The binder covers a mostly helical surface on a DUF4142 domain-containing protein from Flavobacterium. A short loop and the helix after it form one side of the site, and the target's C-terminal helix forms the other. All structures and binding effects described here are predicted by computation, and none has been measured.

Target sequence: MLLGAALITMTLGATSCKDNKETDPTEVAEEQNEAKFEDTNEAKEEDAEYFVFAADLNMKEIELAKLAQQKSTNAEVRAFAEILFNDHTKAMEDLKKNAELKNISLPTALSEDGKEVYDKLSKEKTEDFDKKYVDMMVDGHEEAVKKMEKASEEANDEEIKMWAADMLPTLKTHYNEAVRLQDLIKEMK

Starting design: METAEQRFEHLLALLARAFDGSLDRKIKEKGGSLTAAQFIEHIESFKAYVVKEFDLFIEEEKKRAQ

Co-folded model of the target and the binder:
């Protein structure tokens, strides 16, 4: 009944198994940044959250764009997905270089939410796929624009402000095209 | 609202952007430049892509006309 387990807990794989297999990759990256900066540069720890957000966004957009290339039957949606794939691939590459220079940890896999969004879209029927994908692009880019606007105004590091400001024109162009396609799809009946 | 001509012009603009992005990515993958053979291979791949996009666009416009 009472096993006295306190003595062997150091050798149990409980912490390694639970921490590594079930922790959201964005949470892991945020914990790594906290460990790096908490005692020496709290402003940098706060700013690192913008990079973690952008990494998860870019990885999600890349994977969803691949699905759209495979499953969309609308020429404009497919061309838009190709643009998103290229732009977010480039943005992720640029982000990785900046993160390395600033010693900021990034997630290397989709968040739990990103995987869930991918799974839902991957199961969408052909006749509903384009609407679902474009709706996701509207919602996701609206959030991304708001986050990057905030970073461009409120980040502590001037280079991070500039990075966020530099991303905004592309994200706004994506958002505007997603909205146009959303309207186009609604009018196809 | 939009005419078929306006939608097609927009598709062409998107395809031009898609080409530029895919070419830039290919150039980076090959170390900063493409040989003539590599560029031709890229064009051939993009040509196949464009043909598919035109076919899809035509089918969508036929549906709108019904």
């Amino acid at each position: 009944m009472l096993l006295g387990a306190a003595l062997i807990t150091m050798t149990l794989g409980a912490t390694s198994c639970k921490d590594n297999k079930e922790t959201d990759p964005t949470e892991v990256a945020e914990e790594q940044n906290e460990a790096k900066f908490e005692d020496t540069n709290e402003a940098k720890e706060e700013d690192a959250e913008y990079f973690v957000f952008a990494a998860d966004l870019n990885m999600k957009e890349i994977e969803l764009a691949k699905l759209a290339q495979q499953k969309s039957t609308n020429a404009e949606v497919r061309a838009f997905a190709e643009i998103l794939f290229n732009d977010h691939t480039k943005a992720m590459e640029d982000l990785k270089k900046n993160a390395e220079l600033k010693n900021i940890s990034l997630p290397t896999a989709l968040s739990e939410d990103g995987k869930e969004v991918y799974d839902k879209l991957s199961k969408e029927k052909t006749e509903d796929f384009d609407k679902k994908y474009v709706d996701m692009m509207v919602d996701g880019h609206e959030e991304a624009v708001k986050k990057m606007e905030k970073a461009s105004e409120e980040a502590n590091d001037e280079e991070i402000k500039m990075w966020a400001a530099d991303m905004l024109p592309t994200l706004k162009t994506h958002y505007n095209e997603a909205v146009r396609l959303q309207d186009l799809i609604k009018e196809m009946k | 609202m939009e005419t078929a001509e306006q939608r097609f012009e927009h598709l062409l603009a998107l395809l031009a952007r898609a080409f530029d992005g895919s070419l830039d990515r290919k150039i980076k993958e090959k170390g900063g430049s493409l040989t003539a053979a590599q560029f031709i291979e890229h064009i051939e791949s993009f040509k196949a892509y464009v043909v598919k996009e035109f076919d899809l666009f035509i089918e969508e416009e036929k549906k709108r006309a019904q």

The starting design is a 66-residue minibinder with two helices. On helix 1, L11, L14 and R17 lie across a patch formed by target A75, E76, A79 and I83. Binder E2 and H10 engage target R180, while R25 and K28 form salt bridges with target E82 and E93. Helix 2 brings Y49, K52, E53 and L56 around target R78. Each step is compared with the parent sequence, the best design up to that point.

The first step, L56Y, scores below the parent sequence. The tyrosine rests on the same target residues as the leucine: T73, A75 and R78. Nearby, however, binder K52 loses its packing on target R78 and binder E53 loses target A75. New contacts from binder K28 and E60 do not compensate, which suggests that the larger ring disturbs the seating of helix 2.

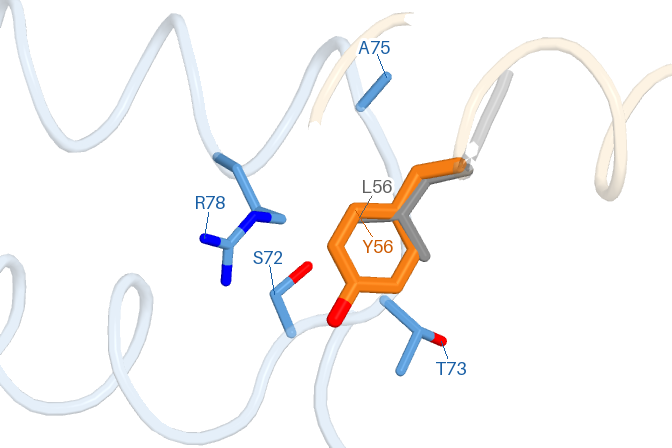
L56Y beside target S72, T73, A75 and R78, with the old side chain in gray, the new one in orange and target residues in blue. Dashes in these pictures mark polar contacts in a single prediction; the text counts only contacts that most of the models share.

L14M with E60K scores far below the parent sequence, and no reliable binding pose emerges. Binder L14 ordinarily bridges two target helices through E76, A79, I83 and E177, whereas E60 only grazes target T73, N74 and M188. Losing the branched shape of a central leucine is a plausible cause, but the charge reversal could also contribute.

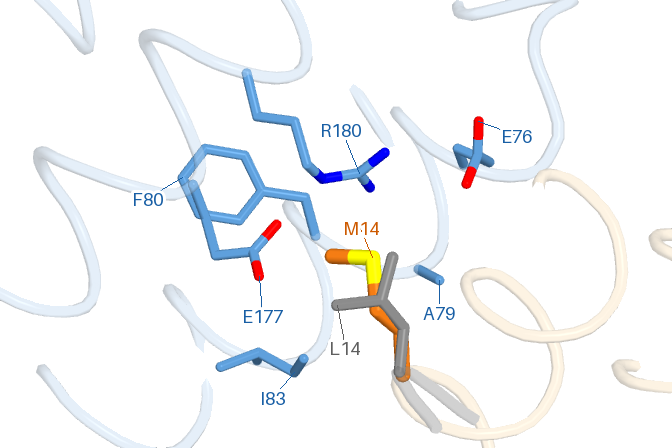
L14M with target E76, A79, F80, I83, E177 and R180.

R17K scores level with the parent sequence and is not retained. Lysine lies against target I83 as arginine does, and binder H10 adds packing on target E177. The contact at position 17 seems to rely on the hydrocarbon stem that both long, basic side chains provide.

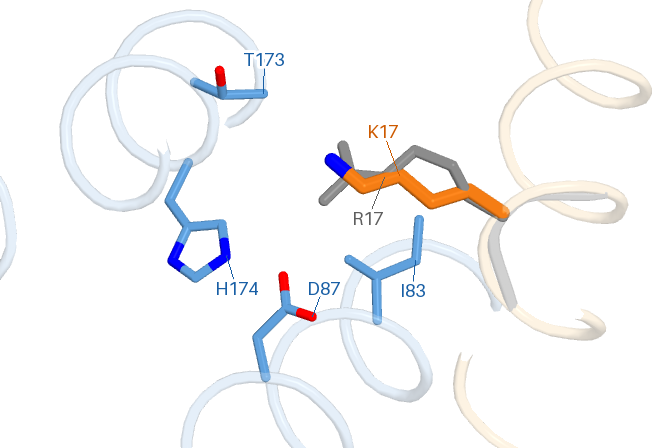
R17K with target I83, D87, T173 and H174.

Combining R7Y and K52Y gives a design that scores far below the parent sequence, with no dependable placement on the target. In the parent, binder R7 leans on target L184, and K52 leans on target R78 despite their shared positive charge. Any relief of that repulsion is not enough. Either rigid ring may fit poorly where a flexible chain lay.

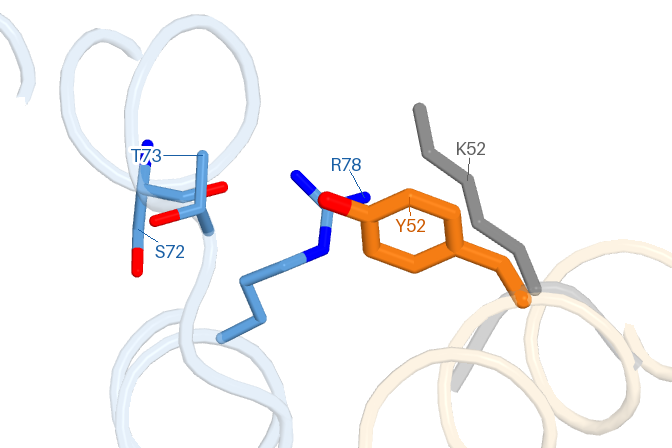
K52Y with target S72, T73 and R78, the variant overlaid on the parent pose.

R17H scores far below the parent sequence, leaving the pose uncertain. Histidine is shorter than arginine or lysine and is mostly uncharged, so it probably cannot reproduce their contact with target I83. Because lysine is tolerated, the position appears to need length, positive charge or both.

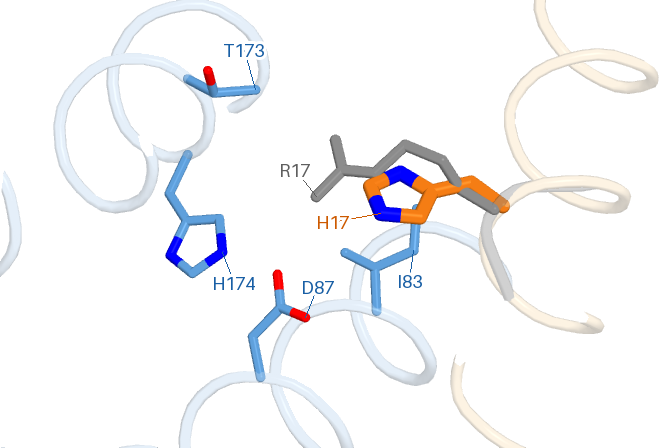
R17H with target I83, D87, T173 and H174.

The pair R17P and L56A also scores far below the parent sequence and yields no trustworthy complex. Proline removes the long chain that covers target I83 and is likely to distort helix 1. Alanine gives up most of the surface that binder L56 presents to target T73, A75 and R78. Either change could account for the result.

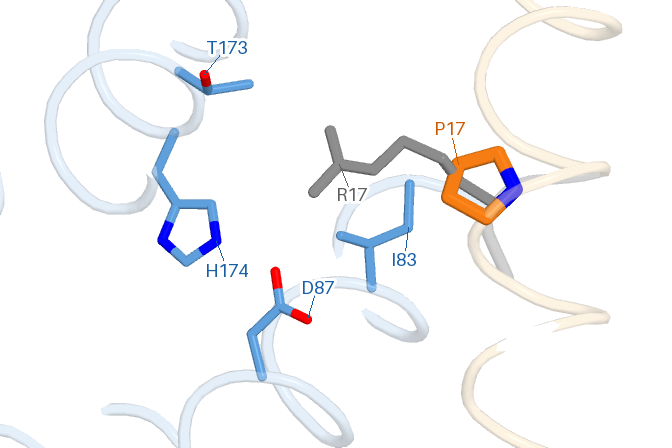
R17P with target I83, D87, T173 and H174, the variant overlaid on the parent pose.

With L11K and S22N, the design scores below the parent sequence and adopts a different pose. Binder L11 sits on target A75 and E76, but K11 lies against target L101, near the like-charged K102, and forms a salt bridge with E159. Binder N22 hydrogen-bonds to target E158, whereas S22 only skims E82 and N86. A charge in place of a packed leucine may disfavor the original site, although the two substitutions are not separated.

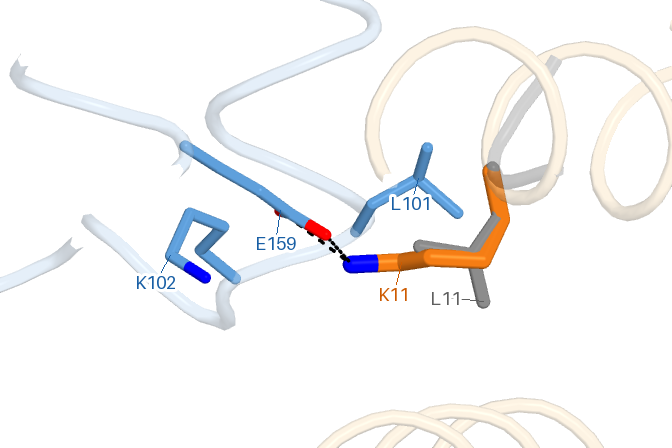
L11K with target L101, K102 and E159, the parent binder overlaid on the new pose.

L11G together with L56F scores far below the parent sequence, without a well-defined pose. Both leucines normally touch target A75, one from each binder helix. Glycine removes one side chain and tends to destabilize a helix, while phenylalanine adds a ring where tyrosine is already unfavorable. Their individual shares of the loss are unknown.

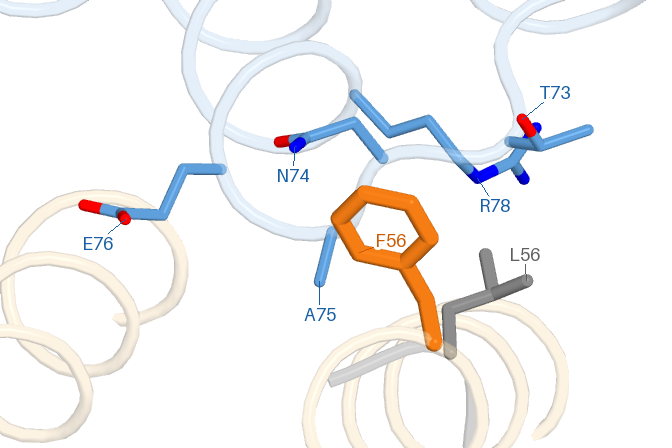
L56F with target T73, N74, A75, E76 and R78, the variant overlaid on the parent pose.

The single substitution E53K scores far below the parent sequence, and the binder can no longer be placed reliably. Binder E53 rests on target A75 and R78 and forms a salt bridge with the arginine. Lysine would put a positive charge there, with binder K52 already close by, so repulsion is the likely explanation.

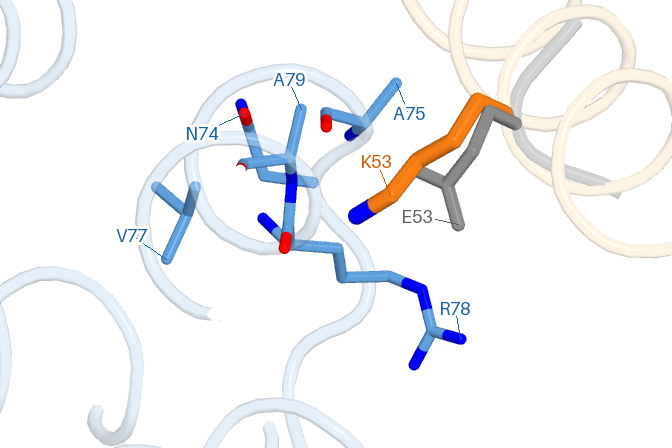
E53K with target N74, A75, V77, R78 and A79, the variant overlaid on the parent pose.

Y49F scores above the parent sequence and is carried forward. The tyrosine hydrogen-bonds to the backbone of target R78, whereas phenylalanine lacks the hydroxyl and makes only light contact with target R78, A79 and E82. These contacts do not explain the gain. One possibility is that the hydrogen bond does not repay the cost of shielding the hydroxyl from water.

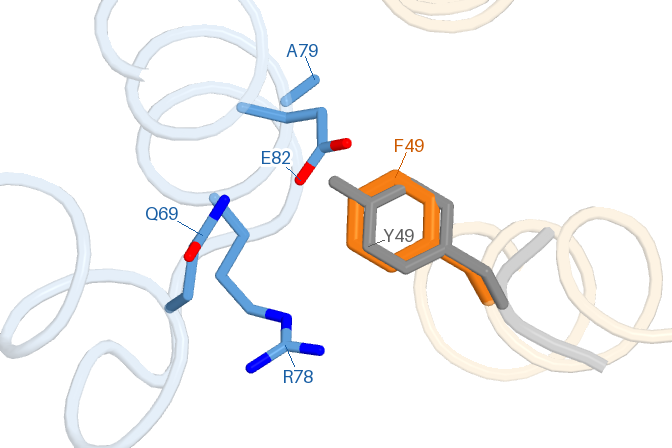
Y49F with target Q69, R78, A79 and E82.

On this new background, L14W with K28D scores far below the parent sequence and produces no credible pose. Tryptophan is probably too large for the space that binder L14 fills among target E76, A79, I83 and E177. Aspartate at binder position 28 also replaces a salt bridge partner of target E93 with a like charge, so the loss cannot be assigned to either alone.

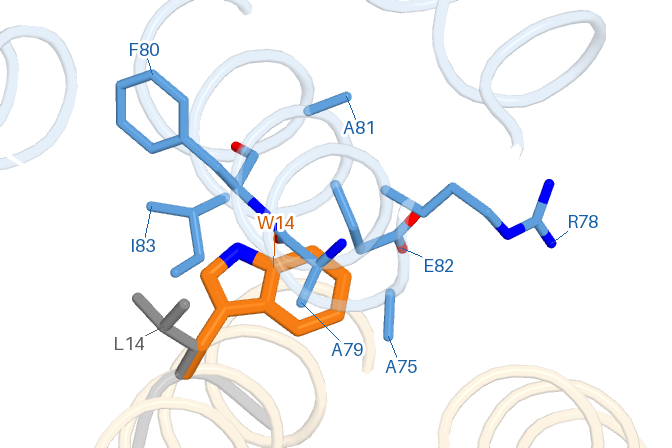
L14W with target A75, R78, A79, F80, A81, E82 and I83, the variant overlaid on the parent pose.

A18W scores far below the parent sequence, again with the pose unresolved. Binder A18 sits against target E82, close enough for a backbone hydrogen bond with target N86. So close an approach probably leaves no room for an indole ring without forcing the helices apart.

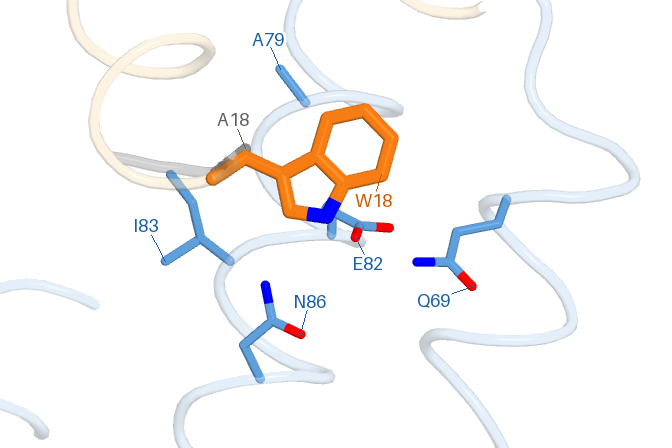
A18W with target Q69, A79, E82, I83 and N86, the variant overlaid on the parent pose.

Next, S22H scores below the parent sequence. Serine and histidine both make only marginal contact with target E82 and N86. The larger side chain gains no clear interaction, and the contacts offer no reason for the decline.

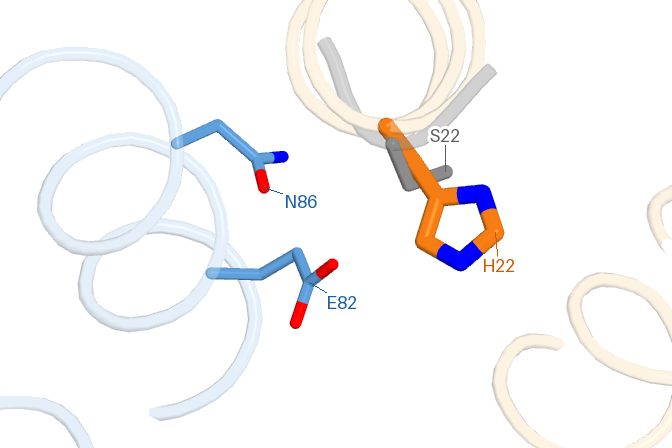
S22H with target E82 and N86.

K28R scores above the parent sequence and replaces it. Arginine keeps the salt bridge that lysine makes with target E93 and additionally lies against target K90. Although this brings positive charges together, the greater reach and broader tip of arginine appear to add enough contact to offset the repulsion.

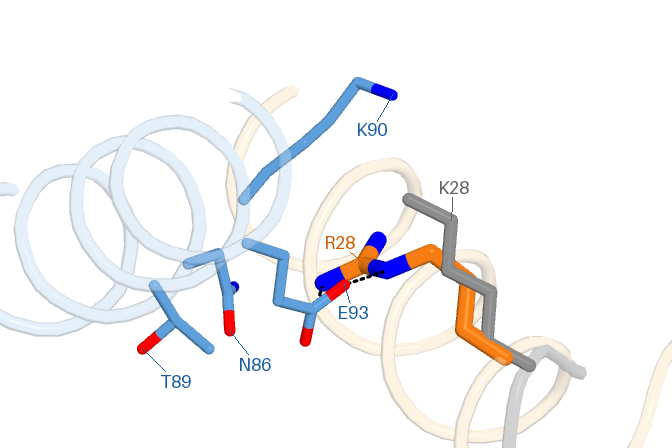
K28R with target N86, T89, K90 and E93.

R28D paired with F57M scores below the parent sequence. Binder D28 loses both the packing on target K90 and the salt bridge, and now sits near target E93 as a like charge. Binder M57 reaches target E76, where F57 only brushes A75, and binder E60 gains a hydrogen bond to the backbone of target A75. The charge reversal probably outweighs these additions, though the methionine is not tested alone.

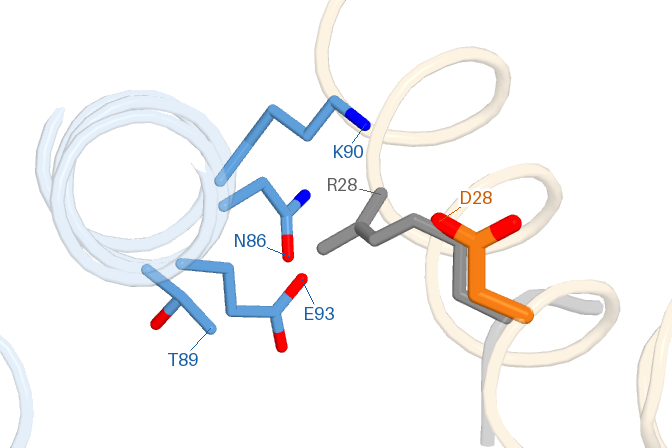
R28D with target N86, T89, K90 and E93.

E53Q with E60Q scores above the parent sequence, and both substitutions are kept. Binder Q53 trades the salt bridge with target R78 for a hydrogen bond and still lies against that arginine, though no longer against A75. Binder Q60 rests on target N74 and hydrogen-bonds to the backbone of A75, where E60 makes little contact. Elsewhere, binder L15 gains packing on target A79, and binder K52 no longer contacts the like-charged R78. Neither glutamine can be credited separately, but the pair shows that a negative charge at position 53 is dispensable in this setting.

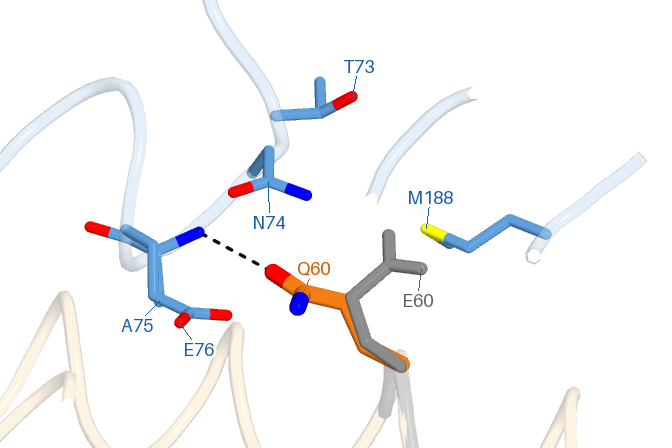
E60Q with target T73, N74, A75, E76 and M188.

The best design overall carries K28R, Y49F, E53Q and E60Q. It scores far above the starting design, and its interface is predicted with confidence.

Final design: METAEQRFEHLLALLARAFDGSLDRKIREKGGSLTAAQFIEHIESFKAFVVKQFDLFIEQEKKRAQ

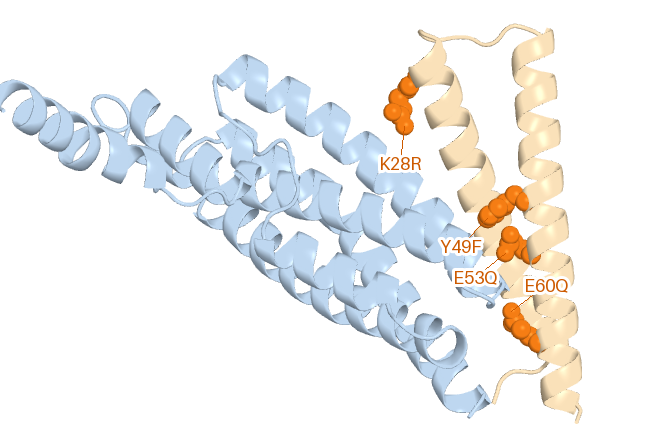
The final complex, with the target in pale blue, the binder in pale orange and side chains that differ from the start as orange spheres.

The predictions favor a binder that covers target A75, E76, A79 and I83 with aliphatic side chains. Leucines at binder positions 11, 14 and 15 form this core, although the evidence for 11 and 14 comes from paired substitutions and 15 is not varied. Position 17 suits a long, basic residue over target I83, position 18 suits a small one, and position 56 prefers leucine to tyrosine beside target T73 and A75. Binder E2, H10 and R25 maintain polar contacts with target R180, E177, E82 and N86, but their importance is untested.

Around this core, the predictions favor arginine at binder position 28 for target E93, phenylalanine at 49 near target E82, and glutamines together at 53 and 60 for target R78 and the N74–A75 segment. They argue against a positive charge at 53, histidine at 17 or 22, and bulky rings at 18 or 56. With less certainty, they also disfavor an acid at 28, proline in helix 1, and replacement of the leucines at 11 and 14.